The target is a bacterial DUF5808 domain-containing protein.

Target sequence: MRKRCTLRGLARWLVWGLIGAAVYDQLRRPPQERTWTGRIGPIPYDFRPPSLERMRASFWNPEDARLFTPMPWGIGWTVNLAVLGEQLRTALERLRTRVRRAASRG

Starting binder sequence: SEAEEAIPRFIIRQLALKAAMLKRFIERGEEVEEARELLGIVARYAMLFKEVYRELAGDENPELMEEIERRSEFIRRLAQ

Co-folded model of the target and the binder:
Amino acid sequence: MRKRCTLRGLARWLVWGLIGAAVYDQLRRPPQERTWTGRIGPIPYDFRPPSLERMRASFWNPEDARLFTPMPWGIGWTVNLAVLGEQLRTALERLRTRVRRAASRG
Amino acid sequence: SEAEEAIPRFIIRQLALKAAMLKRFIERGEEVEEARELLGIVARYAMLFKEVYRELAGDENPELMEEIERRSEFIRRLAQ
């Protein structure tokens, strides 16, 4: 058994591997077909320069029921604030109910 | 238990990343009014998330609670 504690190194290596794969996926295409967006298996990526328009659309998408949506820059997912807000509001309602029940007993 | 820590940690880190990127737009002078509006929204949701997490699970994971407080404060100061 080899003594190797490389868990953080493996995670960083995987991230760099994903970046490399995404760059390769775009460079292997003709220049006019390079959108600099795509997927590596299930993992989305978008290497275009960040724009406020795409950030607003990604940050607040009430038409998308998913809490985690494709990040508008980089690799992976980000949080949909419209869904997060609904979930936080629901959690507050549950907390208010607990407080009322505790107060009525005590 | 690992999922109970991973999801809240991911959420607060994503809120911090959103805030940092919006601040970059403000510092470059690009669409400052809109970027400040969005940053204010992110900050409001970060504060709300912090309070909800504290009430639901804050005592169960003090290290994560501390990270959530630290990152939410970072976000709030960016939005000032």

The structures and binding changes described here were predicted by computation, and none was observed in an experiment.

Trial 1 combined the binder substitutions L15Y, E34L and L38V, and was predicted to be strongly deleterious. In the starting design, L15 on the first helix lay against target L84. On the second helix, E34 and L38 both met target L52 and R56, with E34 forming a salt bridge to the arginine. The variant could not be placed reliably on the target. Leucine cannot form that salt bridge, but any of the three changes could have been responsible. The starting sequence remained the working design.

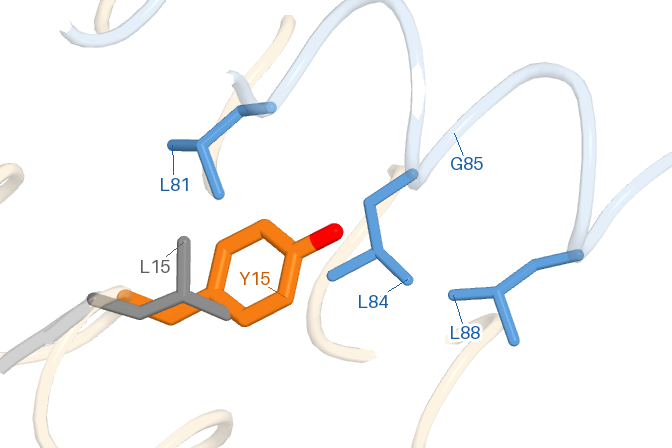
L15Y near target L81, L84, G85 and L88, with the old side chain in gray, the new one in orange and target residues in blue. Each close-up shows one of several predicted models, with close polar atoms joined by dashes; the text follows the consensus of the predictions, so the two can differ.

Trial 2, E31D with E34N, was predicted to be neutral and was not kept. In the binder's loop, D31 touched target L52 as E31 had. The shorter, uncharged N34 only grazed target L52 and R56, but binder E37 formed a salt bridge with R56. A neighboring acid may thus have covered for the lost one.

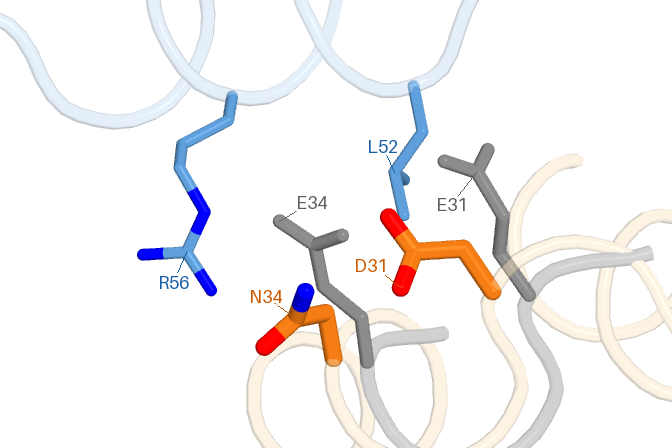
E31D and E34N beside target L52 and R56.

Trial 3 made the single substitution V52L, and the variant was expected to be a much weaker binder. The valine, on the second helix, had rested against target L88. With leucine there was no trustworthy model of the complex, so contacts could not explain why one extra carbon cost so much in this sequence. The valine stayed.

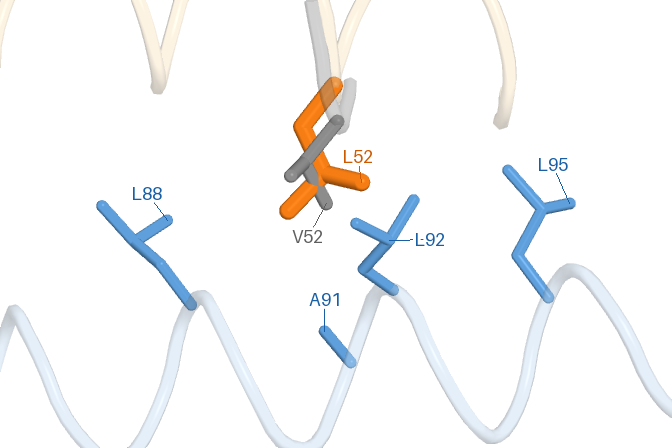
V52L among target L88, A91, L92 and L95.

In trial 4, I11W, E31I and E34V together were predicted to be highly deleterious, and were discarded. Binder I11 had touched target L84, while E31 and E34 had met target L52 and E34 had also paired with R56. No dependable binding arrangement emerged. The bulk of tryptophan and the removal of two acids were both plausible causes.

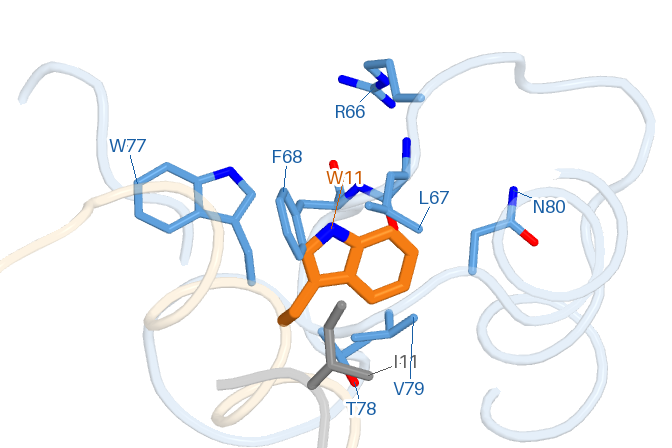
I11W, with the variant laid onto the earlier design's pose, near target F68, W77, T78 and V79.

Trial 5 introduced R24A, F25W and Y45T, a set predicted to be beneficial. Binder position 24 had no consistent target contact before or after. W25, on the first helix, met the same target residues as F25, namely P50, S51, L52 and M55, and its larger ring may have covered that mostly nonpolar patch more fully. On the second helix, Y45 had reached target W60, L81 and G85, whereas the small T45 sat against L81 and L84.

Elsewhere, binder K18 gained target L81, binder M21 traded target P50 and W73 for F59, and binder E37 paired with target R56. These shifts suggested that the helices had settled a little differently, though no one substitution could be credited. All three entered the working design.

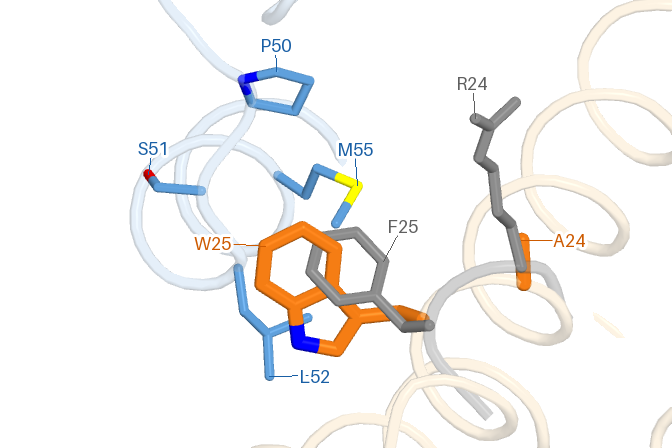
F25W and R24A, with target P50, S51, L52 and M55.

Trial 6 paired K18Y with E34D, giving what was expected to be a weaker binder. K18, on the first helix, had touched target F59, V79 and L81 and made hydrogen bonds to T78 and the backbone of V79. Tyrosine kept a bond to T78 and lay against M55 and F59, but lost the backbone bond. Binder Q14 also came away from target T78 and V79, and the shorter D34 no longer paired with target R56. Looser attachment to the target's strand may have contributed. Neither substitution was kept.

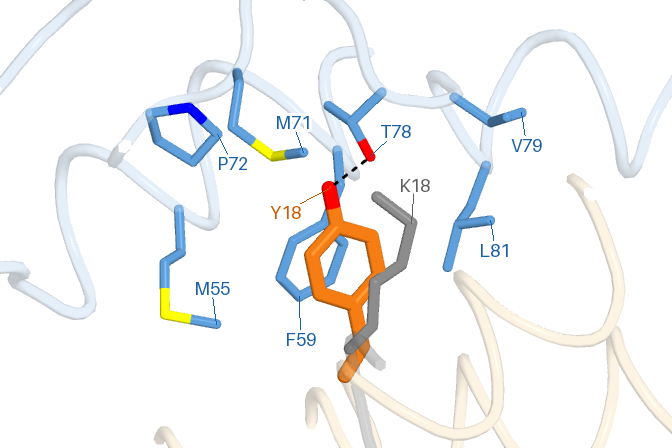
K18Y near target M55, F59, T78, V79 and L81.

For trial 7, the substitutions were E31G, I41P and L48A, and the predicted effect was severely deleterious. G31 hardly reached target L52. P41 kept the contact that I41 had made with target W60 but lost L81. A48 only brushed target L88, where leucine had met both L88 and R89. Each change removed side-chain surface, and proline, lacking a backbone NH, may also have distorted the second helix. The working design was unchanged.

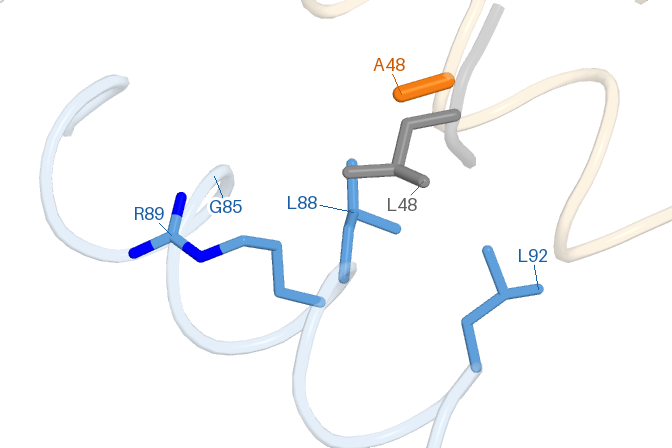
L48A facing target G85, L88, R89 and L92.

Trial 8 tested I11L and K18P, which were expected to make a far weaker binder. Binder residue 11 moved from target L84 to V79. P18 retained contact only with target F59, losing the hydrogen bonds to T78 and V79, and binder F10 and Q14 also gave up contacts with that strand. Proline has no polar side-chain group and fits poorly within a helix, which made it a likely contributor. The pair was dropped.

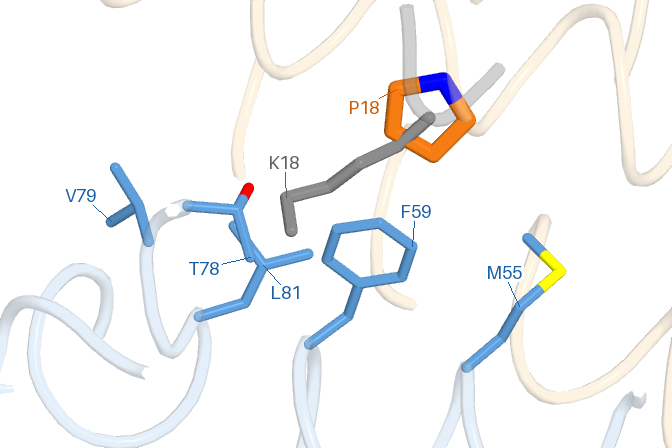
K18P near target M55, F59, T78, V79 and L81.

Trial 9 brought I41E together with T45L and was predicted to be deleterious. Isoleucine had lain against target W60 and L81, but E41 scarcely touched W60. L45 contacted target W60 and L81 in place of the threonine's L81 and L84. A carboxylate was probably a poor match for this hydrophobic surface, although the leucine may have shared the blame. I41 and T45 were retained.

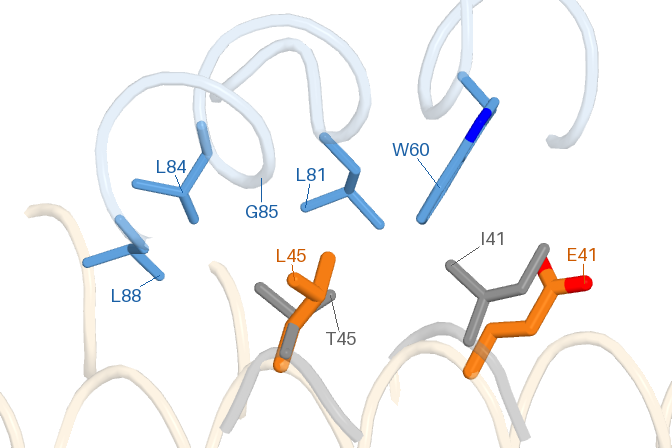
I41E and T45L, with target W60, L81, L84, G85 and L88.

Trial 10 changed only one residue, L15I, and the result was expected to be a stronger binder. Leucine had rested on target L84, whereas isoleucine touched L81 and L84 only lightly. Binder K18 also lost its packing against target V79, though not its hydrogen bond, and binder L38 left target L52. The contacts did not explain the gain, but the substitution had been tested alone and could be credited with it. I15 joined the working design.

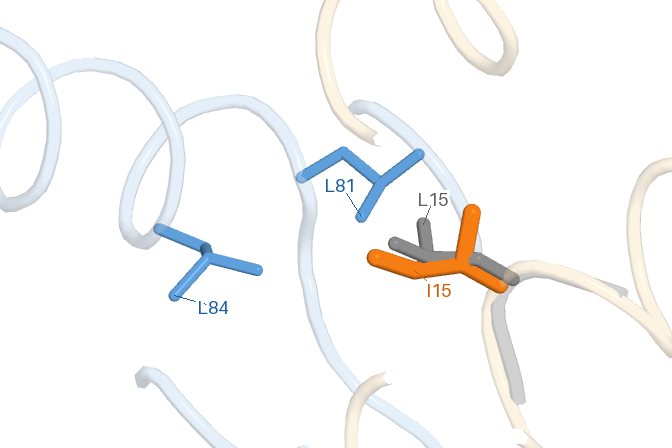
L15I beside target L81 and L84.

In trial 11, E51I was predicted to be neutral. The glutamate, on the second helix, had only skimmed target R96, and the isoleucine only skimmed target L92. Exchanging one marginal contact for another apparently mattered little, and E51 stayed.

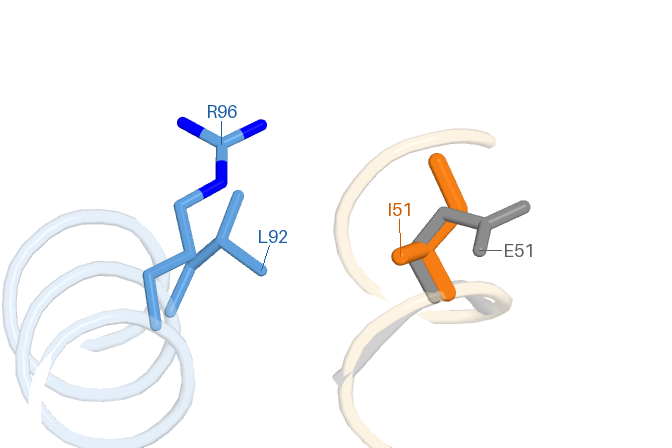
E51I near target L92 and R96.

Trial 12 made S72A in the binder's third helix, with a neutral predicted effect. Neither residue had a lasting contact with the target. Alanine generally favors helices, but that brought no evident advantage here, and it was not adopted.

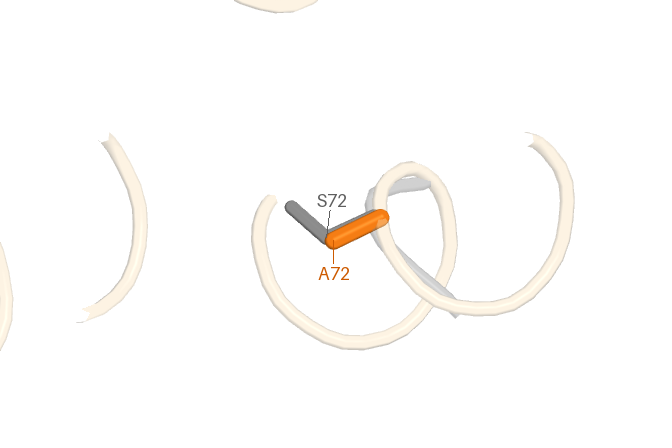
S72A, with no target residue close enough to be drawn.

Trial 13 combined K18L, L38E and E55Y, and a much weaker binder was expected. K18 had hydrogen-bonded to target T78 and V79, L38 had lain along target R56, and binder E55 had formed a salt bridge with target R96 in the working design. The variant had no reliable pose. Leucine could not supply those hydrogen bonds, nor tyrosine the salt bridge, so several losses may have added up. All three were rejected.

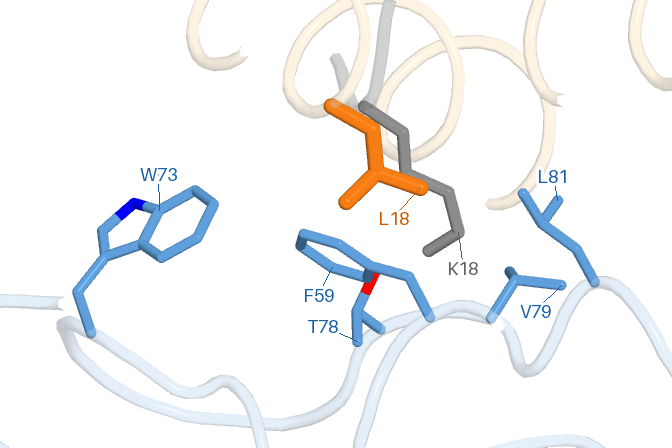
K18L near target F59, W73, T78, V79 and L81.

The substitution in trial 14 was D59G, predicted to be neutral. This position lay in a binder loop and had no regular target contact with either residue, which probably explained why it tolerated losing its side chain. The aspartate was retained.

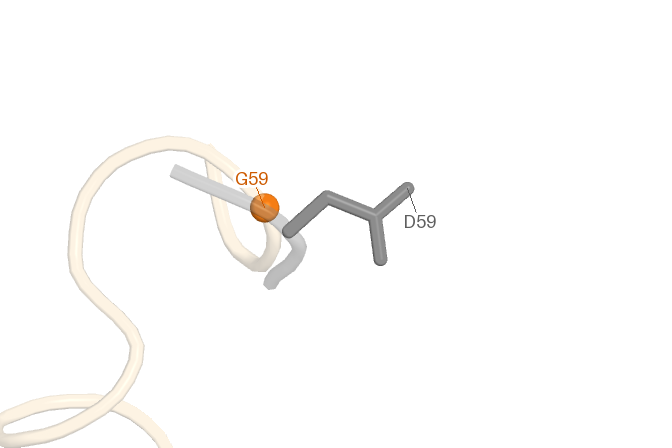
D59G, with no target residue near enough to be shown.

Trial 15 introduced F10M, M21R and E34A, which were predicted to be strongly deleterious and were not carried forward. F10 had met target F68 and V79, M21 had met target F59, and E34 had engaged target L52 and R56. The variant's position on the target was too uncertain to interpret. Losing an aromatic ring, putting a charge beside target F59 and removing a salt bridge were all possible causes.

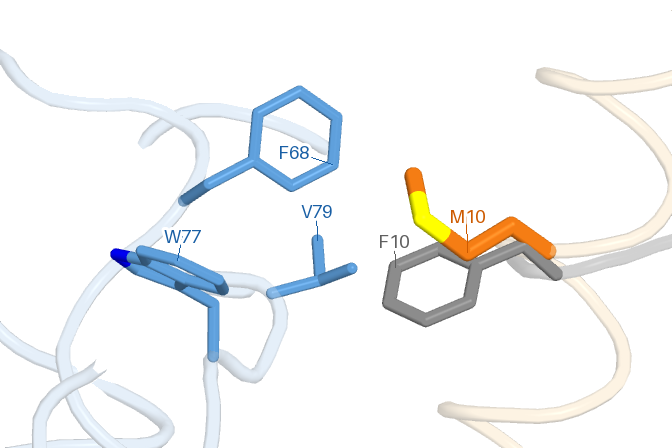
F10M beside target F68, W77 and V79.

Trial 16 paired L48E with V52L, and the predicted outcome was neutral. E48 kept the leucine's contacts with target L88 and R89 and added L92. The binder's new L52 kept target L88 and L92 and added A91. V52L alone had been predicted to be very harmful in trial 3, so its effect seemed to depend on context, whether L48E or the substitutions adopted since. The added contacts brought no clear gain, and neither change was kept.

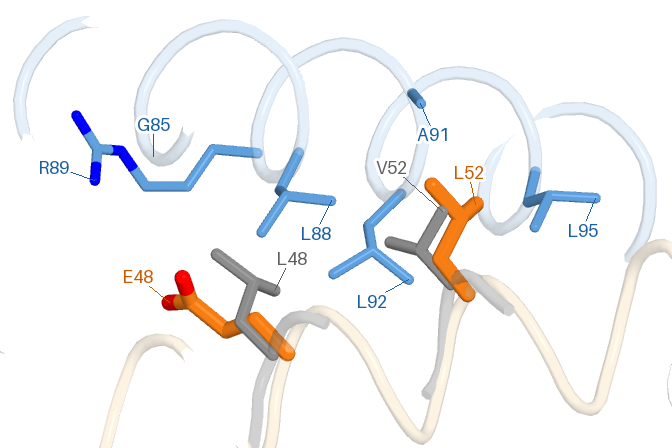
L48E and V52L along target L88, R89, A91, L92 and L95.

With I15V, L38F and E55L, trial 17 was expected to give a far weaker binder. V15 touched target L81 and L84 as lightly as I15 had. F38 extended from target R56 to F59 and W60, while L55 met target L95 in place of the salt bridge to R96. Binder E37 lost its bridge to target R56, and binder T45 and L48 lost target L81 and R89, respectively. The new hydrophobic contacts apparently did not make up for these losses, and the working design stood.

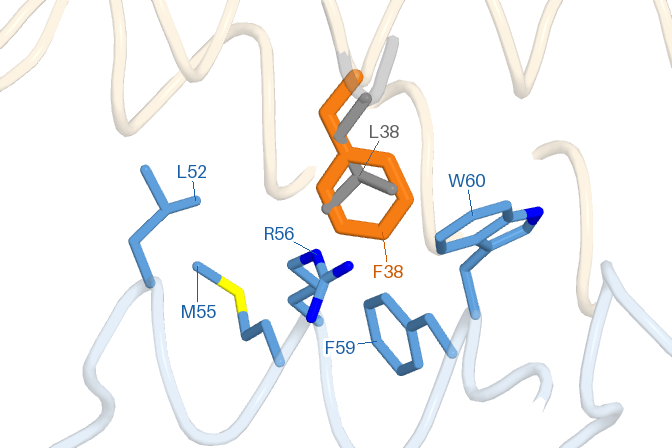
L38F among target L52, M55, R56, F59 and W60.

Trial 18 reversed two charges with K18E and E51R, and was predicted to be beneficial. E18 lost the lysine's contact with target L81 but still touched F59 and hydrogen-bonded to T78 and the V79 backbone. A carboxylate can accept a bond from a backbone NH, which may have suited this exposed strand. Nearby, binder Q14 gained a hydrogen bond to the backbone of target W77, and binder L17 reached target M71. R51 lay against target L92, though close to the like charge of R96. Their separate effects were unknown, and both entered the working design.

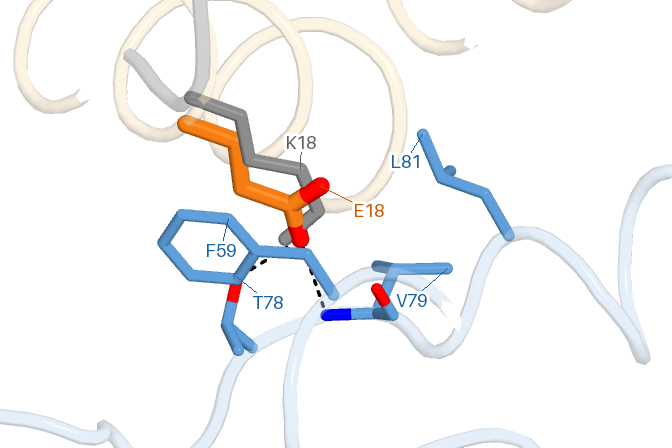
K18E near target F59, T78, V79 and L81.

Trial 19 made Q14H and E18L, a pair predicted to be severely deleterious. H14 kept contact with target T78 and V79, added M71 and hydrogen-bonded to T78, but lost the glutamine's bond to the W77 backbone. L18 still touched target F59 but made no hydrogen bonds. As in trials 6 and 8, a worse prediction accompanied loss of the bond to the V79 backbone, although position 18 was never changed alone. The pair was set aside.

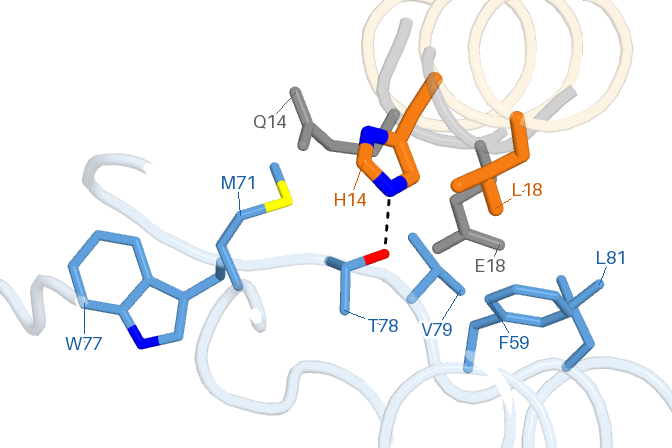
Q14H and E18L, with target F59, M71, W77, T78, V79 and L81.

The best design overall was that of trial 18, carrying L15I, K18E, R24A, F25W, Y45T and E51R. It was expected to be a much stronger binder than the starting design, and its interface was modelled with confidence.

Final binder sequence: SEAEEAIPRFIIRQIALEAAMLKAWIERGEEVEEARELLGIVARTAMLFKRVYRELAGDENPELMEEIERRSEFIRRLAQ

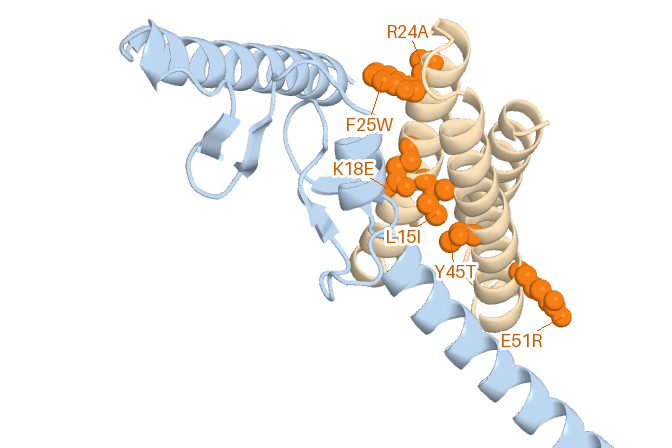
The final complex, with the target in pale blue, the binder in pale orange and side chains that differ from the start as orange spheres.

Taken together, the predictions favored a largely hydrophobic interface with polar attachments to the target's strand. On the binder's first helix, that meant glutamine at 14 and glutamate at 18 bonding to target W77, T78 and V79. Around them, F10, I11, M21 and L22 covered target F68, L84 and F59, isoleucine was preferred to leucine at 15, and a large aromatic at 25 covered target P50 to M55.

On the second helix, the favored designs had an acid at 34 or 37 within reach of target R56, aliphatic residues at 38 and 41 near target W60, and a small threonine at 45 against target L81 and L84. Binder L48, F49 and V52 surrounded target L88, while positions 51, 55 and 56 met target L92 and L95. The changes tried at binder positions 59 and 72, away from the interface, made little difference.

The predictions argued against proline in the contacting helices, a side chain at 18 unable to bond to the target's backbone, charge at 21 or 41, and exchanging salt bridges for hydrophobic bulk. These warnings came from combined substitutions and therefore remained inferences. Additional contacts did not by themselves ensure stronger predicted binding.